# Mutating a nanobody against a VapC family toxin

The target is a type II toxin-antitoxin system VapC family toxin from an Alphaproteobacteria bacterium.

Target sequence: MKILFDSHALFWFLYGDRRFSKRARAVIEADETISVASAVSVWEFANKFRLGKWPEANHIANFFLETMAEQGMEVLPISAPHAQRAGLIEGAHRDPFDRMLAAQSQIEQMPLVTADPAFKAFGIRTIW

Starting nanobody, numbered sequentially along the chain: QVQLVESGGGVVQPGRSLRLSCAASGSLSSVLELGWYRQAPGKQRELVASILNGRSLKNYADSVKGRFTISRDNSKNTMYLQMNSLKPEDTAVYYCYALRPNDRSTAPRGYDIYWGQGTQVTVSS

Predicted structure:
Amino acid sequence: MKILFDSHALFWFLYGDRRFSKRARAVIEADETISVASAVSVWEFANKFRLGKWPEANHIANFFLETMAEQGMEVLPISAPHAQRAGLIEGAHRDPFDRMLAAQSQIEQMPLVTADPAFKAFGIRTIW
Amino acid sequence: QVQLVESGGGVVQPGRSLRLSCAASGSLSSVLELGWYRQAPGKQRELVASILNGRSLKNYADSVKGRFTISRDNSKNTMYLQMNSLKPEDTAVYYCYALRPNDRSTAPRGYDIYWGQGTQVTVSS
Repeated sequence: MKILFDSHALFWFLYGDRRFSKRARAVIEADETISVASAVSVWEFANKFRLGKWPEANHIANFFLETMAEQGMEVLPISAPHAQRAGLIEGAHRDPFDRMLAAQSQIEQMPLVTADPAFKAFGIRTIW
Repeated sequence: QVQLVESGGGVVQPGRSLRLSCAASGSLSSVLELGWYRQAPGKQRELVASILNGRSLKNYADSVKGRFTISRDNSKNTMYLQMNSLKPEDTAVYYCYALRPNDRSTAPRGYDIYWGQGTQVTVSS
């Protein structure tokens, strides 16, 4: 089973933050589970770190690809179909990063690891 | 809440080694990231190495890969930077830093970042 991380869940998981769900960790650590990070998340980390909006993301913003390789995580690129869906998807969520994650979760049929209940409005499966 | 004090800097010849230490006044067990930055005269501050404690992940700037090793000793509340095969380009003030969660509910991220005051490393023939 492939699962997709939202950006904050990925940050908490990698940094060892106690806000990361024990239930979600159990799913991720199952032998059959393949963890996937989106290219949109690296953009979010790098952009917000540069702007001073997420200074805590120092390591992941600077060493994203190395970290993904060391963790055995797949990196999902952004395709034109992903971008089209993200732009058109119905919902109250205005954050372009979250809209992309929801679109990729729908198109690729991957549950999204997220603590944010707002993602349920997109009709996607979430894990937390 | 955490005070960081660097030591181990000095003047060395190219090709030699130094070990920097970063001693903490508080426990490092709750710290999410530990790392080293450096700043040479007239240059921007550069991230050299860091440890993500939750995943025990260590990463290094390309300029130091294979020569520098970051490590920690929780029993001594100390982080180290082993610097081998030193080059003149490694001359800089080296700063350690730590990222710790806090419990202030109004903070956007709920973290504090602590910096040491720096230790000088000079590599010259």

All structures and effects on binding described here are computed rather than measured, and the predictions may be mistaken.

Round 1. The triple mutation L28I/L52I/L99I ranks far worse than the starting design, which remains the parent. In the parent, Leu52 of CDR2 packs against the target's Leu14, Tyr15 and His59, and Leu99 of CDR3 against the target's Tyr15 and Glu56, while Leu28 of CDR1 makes no lasting contact. The variant cannot be placed on the toxin with confidence. Isoleucine is as large as leucine but branches closer to the backbone, so the two side chains flanking the target's Tyr15 may no longer fit. With three changes at once, we cannot say which is responsible.

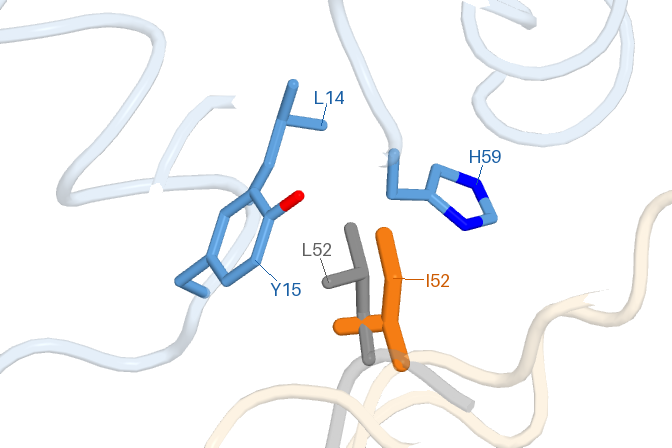
L52I beside the target's Leu14, Tyr15 and His59, with the old side chain in gray, the new one in orange and target residues in blue. The close-ups each come from a single predicted structure, whose polar contacts are dashed; the discussion ignores those that don't recur across predictions.

Round 2. E33Q/D103E/R109E is predicted to strengthen binding and becomes the parent. In CDR1, Gln33 does what Glu33 did, packing on the target's Tyr15 and hydrogen bonding to its Asn58, but without a charge. Position 103 in CDR3 has no stable contact as either acid. Also in CDR3, Arg109 had a backbone hydrogen bond to the target's Arg19, whereas Glu109 only grazes the target's Arg19 and Glu56. The nanobody's Ala107 now makes a backbone bond to that arginine, and its Leu47 and Ser50 gain packing on the target's Asn58 and His59, respectively. Removing a positive charge near the target's Arg19 could help, as could neutralizing an acid near its Glu56, but the contributions are not separated.

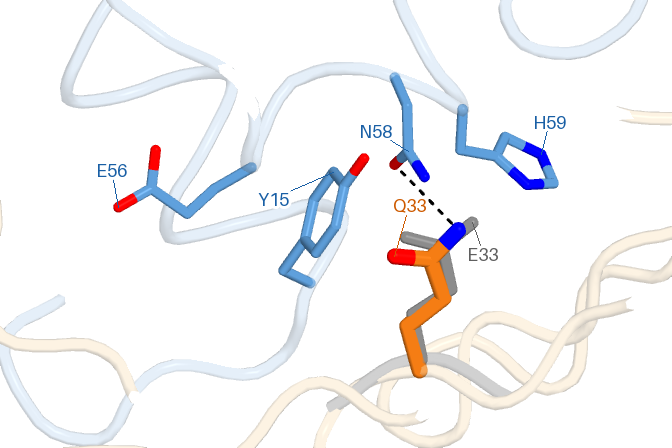
E33Q with the target's Tyr15, Glu56, Asn58 and His59.

Round 3. L99F/P108S/G110R, all in CDR3, is predicted to destabilize the complex severely and is dropped. In the parent, Leu99 lies against the target's Tyr15 and Glu56, Pro108 rests on the target's Trp12, and Gly110 just brushes the target's Arg19. No reliable binding mode emerges for the variant. Each mutation has a plausible cost: phenylalanine adds bulk at a packed position, serine gives up the rigidity and nonpolar surface of proline, and arginine brings a positive charge toward the target's Arg19. Any or all could matter.

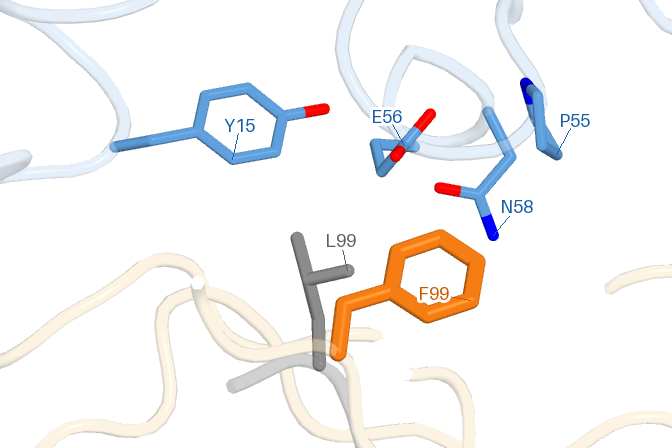
L99F among the target's Tyr15, Pro55, Glu56 and Asn58.

Round 4. With L32V alone, the design ranks far worse, so the parent stays. Leu32 of CDR1, which lay on the target's Tyr15 in the starting design, packs against the target's Asp17 in the present parent. Valine leaves the complex without a well-defined arrangement. It is still hydrophobic, but shorter and branched at the beta carbon, so I suspect it either falls short of this target loop or changes how CDR1 sits.

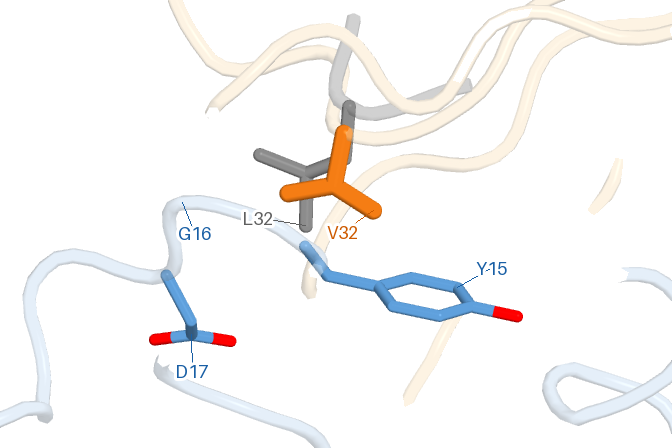
L32V next to the target's Tyr15, Gly16 and Asp17.

Round 5. S50G is predicted to weaken binding and is not kept. Ser50 in CDR2 both hydrogen bonds to and packs on the target's His59, which Gly50 hardly reaches. The nanobody's Leu47 picks up packing on that histidine but loses the target's Asn58, and its Pro108 comes off the target's Trp12. The simplest reading is that the small hydroxyl is a useful partner for the imidazole ring, and that nonpolar contact from a neighbor does not replace it.

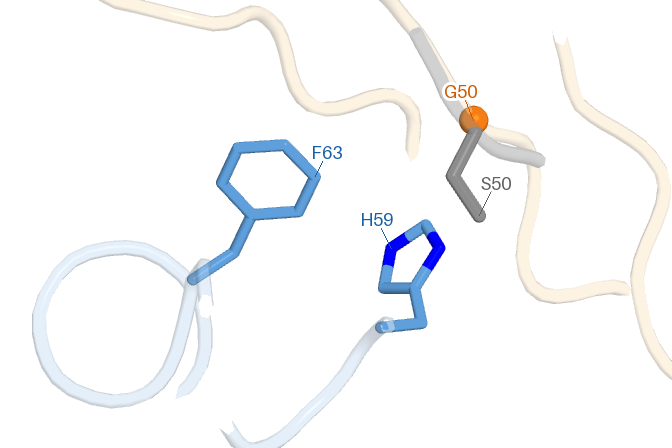
S50G with the target's His59 and Phe63.

Round 6. Q33T ranks far below the parent and is discarded. The nanobody's Gln33 has two jobs, lying against the target's Tyr15 and hydrogen bonding to the target's Asn58, and with threonine the model finds no convincing way to dock. Threonine can form hydrogen bonds, but its hydroxyl sits much nearer the backbone than the glutamine amide. Polarity without the reach is apparently not enough.

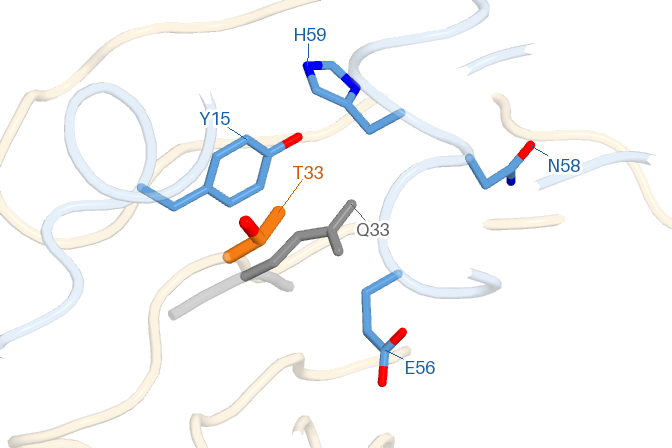
Q33T near the target's Tyr15, Glu56, Asn58 and His59.

Round 7. Q33V is likewise predicted to weaken binding greatly, and glutamine is retained. Again there is no trustworthy structure of the complex. Valine might offer a nonpolar surface to the target's Tyr15, but its side chain cannot hydrogen bond to the target's Asn58. Glutamate and glutamine both make the two contacts, while both short, beta-branched replacements fare badly, which suggests that nanobody position 33 needs length with a polar tip.

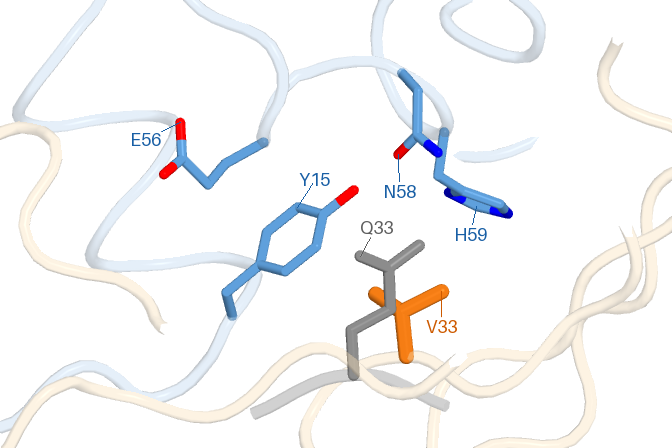
Q33V near the target's Tyr15, Glu56, Asn58 and His59.

Round 8. On its own, L52I is predicted to destabilize the complex substantially, leaving the parent in place. Here we can see what changes: the nanobody's Ile52 still packs on the target's Tyr15 and His59 but loses Leu14, which leucine also reached. Moving the branch toward the backbone probably leaves the far end of this site unfilled. This mutation could be enough to explain round 1, although that does not clear the other two made there.

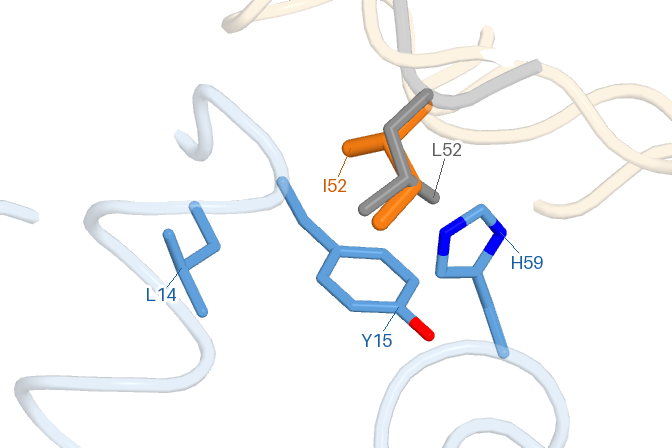
L52I against the target's Leu14, Tyr15 and His59.

Round 9. L52S ranks much worse and is set aside. The nanobody loses the side chain that spans the target's Leu14, Tyr15 and His59, and its position on the toxin becomes uncertain. Serine is small and polar, so it would be expected to leave most of that leucine and ring surface uncovered. This fits the idea that the site needs hydrophobic bulk of a particular shape.

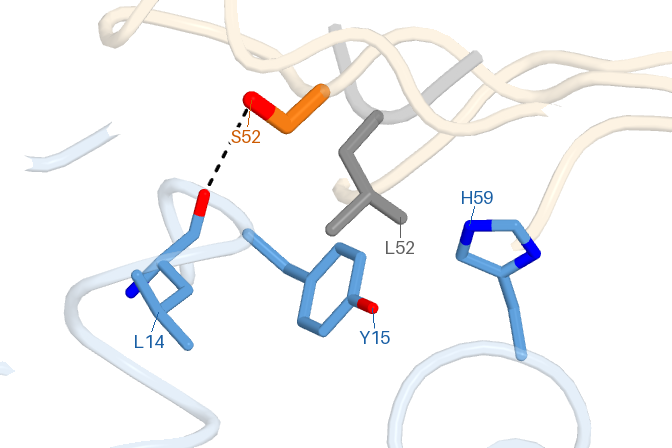
L52S facing the target's Leu14, Tyr15 and His59.

Round 10. For S50N/L52R/T106Y the prediction is much weaker binding, and the parent is unchanged. In the parent, Ser50 hydrogen bonds to the target's His59, Leu52 packs beside the same ring, and Thr106 of CDR3 makes a backbone hydrogen bond to the target's Arg19. The variant yields no dependable model of the complex. Arginine would put a long, charged group into the site that leucine fills, and asparagine might crowd the target's His59. Both are reasonable suspects, though the tyrosine cannot be excluded.

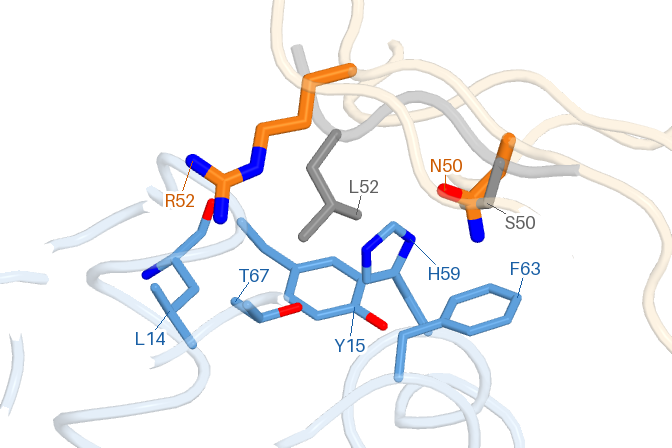
L52R and S50N, with the variant laid onto the parent's pose, near the target's Leu14, Tyr15, His59, Phe63 and Thr67.

Round 11. N53I is predicted to stabilize the complex, and this design takes over as the parent. Position 53 in CDR2 makes no persistent contact with the target as either asparagine or isoleucine, so the differences lie elsewhere. The nanobody's Arg55 trades a hydrogen bond to the target's Gln71 for one to the backbone of the target's Phe13. Its Glu109 gains a hydrogen bond to the target's His8, and its Tyr97 loses packing on the target's Asn58. Isoleucine may favor a slightly different CDR2 conformation next to Leu52, but the contacts do not establish a mechanism.

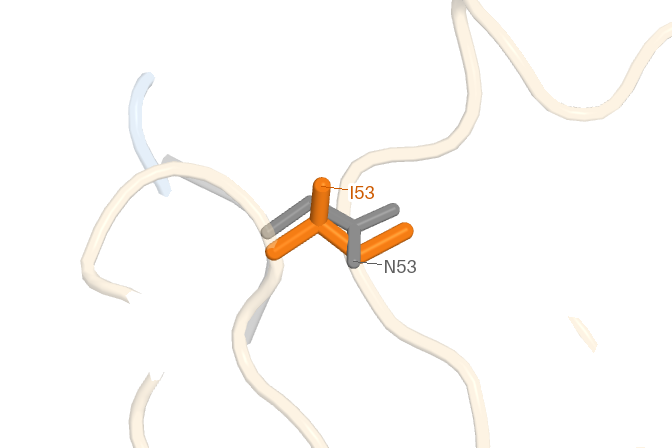
N53I, with no target residue close enough to be drawn.

Round 12. V31L/L52I/I113M ranks far worse than the new parent and goes no further. Position 31 in CDR1 stays clear of the target with either residue. Ile52 again keeps the target's Tyr15 and His59 while losing Leu14, and Met113 in CDR3 only skims the target's Pro55 and Asn58, where Ile113 packed on the proline. The nanobody's Gln33, Leu47 and Arg55 gain contacts, but its Leu32, Pro108 and Tyr111 lose theirs with the target's Asp17, Arg19 and Trp12, respectively. Given round 8, L52I is the likeliest cause.

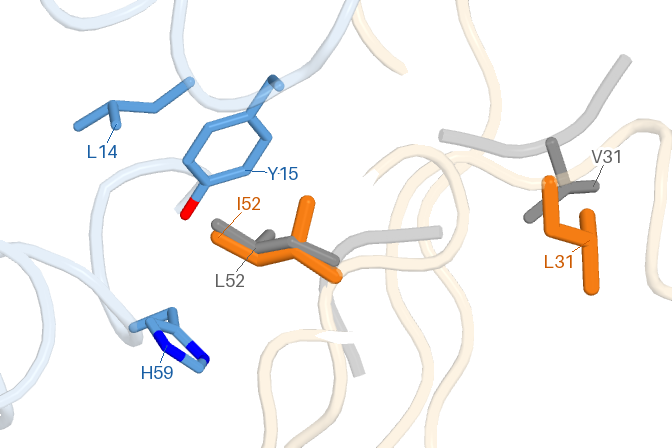
L52I and V31L, shown with the target's Leu14, Tyr15 and His59.

Round 13. I113M by itself ranks about the same as the parent, which keeps its isoleucine. This time the nanobody's Met113 packs on the target's Pro55 as Ile113 does. A backbone hydrogen bond to the target's Arg19 passes from the nanobody's Pro108 to its Thr106, and its Leu47 gains packing on the target's Asn62. The proline seems content with either hydrophobic partner, which also argues against methionine being the main trouble in round 12.

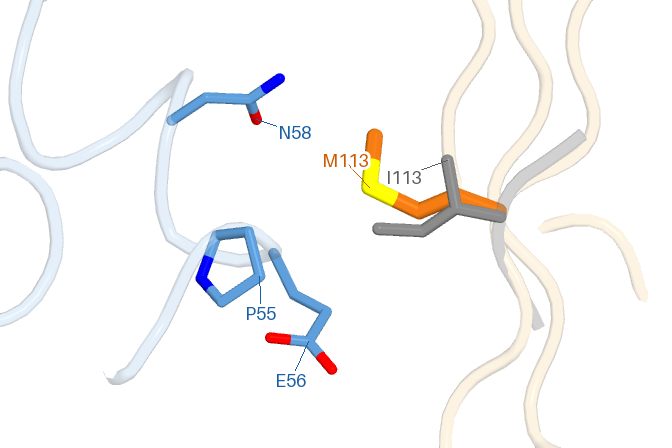
I113M beside the target's Pro55, Glu56 and Asn58.

Round 14. L32Y/L99F/T106I is predicted to weaken binding sharply and is not carried forward. Tyr32 keeps the packing of Leu32 on the target's Asp17 and adds a hydrogen bond to the backbone of the target's Arg18. Phe99 holds on to the target's Glu56 and picks up Pro55 and Asn58, but leaves Tyr15. Position 106 has no regular contact in either this parent or the variant. Although the nanobody's Gln33, Leu47 and Glu109 also gain contacts, its Tyr111 loses hydrogen bonds to the target's Trp12 and Arg19. The two new rings may push CDR3 out of position, though neither is tested alone. Added contacts evidently need not mean a better predicted fit.

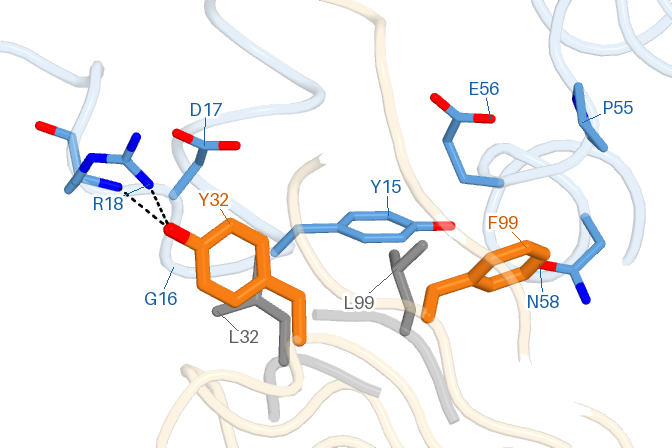
L32Y and L99F with the target's Tyr15, Gly16, Asp17, Arg18, Pro55, Glu56 and Asn58.

Round 15. With L32I/L52I/K58S, the complex is predicted to be strongly destabilized, and the parent stands. Ile32 packs on the target's Tyr15 instead of Asp17, and Ile52 once more misses the target's Leu14. Position 58 in CDR2 makes only glancing contact with the target's Glu70, whether lysine or serine. The nanobody's Gln33 swaps packing on the target's Tyr15 for a hydrogen bond to it, and CDR3 loses hydrogen bonds to the target's Trp12 and Arg19. Since L52I was already costly alone, this round says little about the other two mutations.

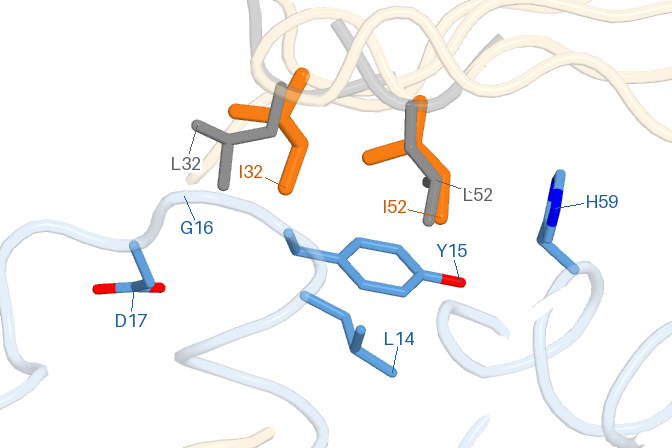
L52I and L32I around the target's Leu14, Tyr15, Gly16, Asp17 and His59.

Round 16. L52D ranks far worse, so leucine stays. With aspartate in place of the nanobody residue that packs on the target's Leu14, Tyr15 and His59, no credible docked structure is obtained. Aspartate branches at the same carbon as leucine, but it is shorter and charged, and burying a carboxylate against a largely nonpolar surface is expensive. Alongside isoleucine and serine, it suggests that this position needs both the shape and the hydrophobicity of leucine.

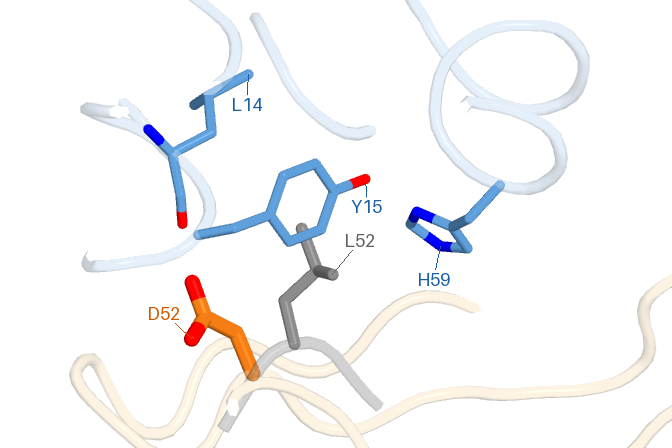
L52D facing the target's Leu14, Tyr15 and His59.

The best design is the parent from round 11, which carries E33Q/N53I/D103E/R109E. It ranks far better than the starting nanobody, and its interface is predicted with moderate confidence.

Final sequence: QVQLVESGGGVVQPGRSLRLSCAASGSLSSVLQLGWYRQAPGKQRELVASILIGRSLKNYADSVKGRFTISRDNSKNTMYLQMNSLKPEDTAVYYCYALRPNERSTAPEGYDIYWGQGTQVTVSS

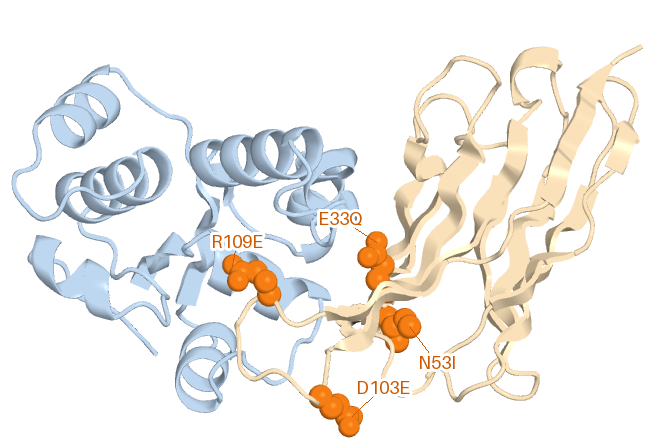
The whole final complex, with the target in pale blue, the nanobody in pale orange and the side chains that differ from the start as orange spheres.

The predictions favor a close fit around the target's Tyr15, Asn58 and His59. The nanobody should have leucine at 52 to span the target's Leu14, Tyr15 and His59, a long polar residue such as glutamine at 33 to bridge Tyr15 and Asn58, and the small hydroxyl of serine at 50 for His59. Leucine is also the best-supported choice at nanobody positions 32 and 99, although 99 was changed only in combinations. Position 113 accepts isoleucine or methionine against the target's Pro55. Isoleucine is preferred to asparagine at 53, apparently indirectly, while Glu103 and Glu109 are supported only together with Gln33.

Other modelled contacts were never tested by mutation. The nanobody's Tyr37 and Tyr97 hydrogen bond to the target's Asn58, its Asn59 bonds to the target's His59 and Glu70, and its Lys65 forms a salt bridge with the target's Glu66. Its Arg55 lies on the target's Phe13 and Leu14, and its Tyr111 packs on the target's Phe11 and Glu56 while bonding to Trp12, Asp17 and Arg19.

The changes the predictions disfavor most clearly are short, beta-branched residues at nanobody position 33, valine at 32, and isoleucine or small polar or charged residues at 52, with glycine at 50 a lesser liability. On this surface, even swapping leucine for its isomer can bring a large predicted loss of binding.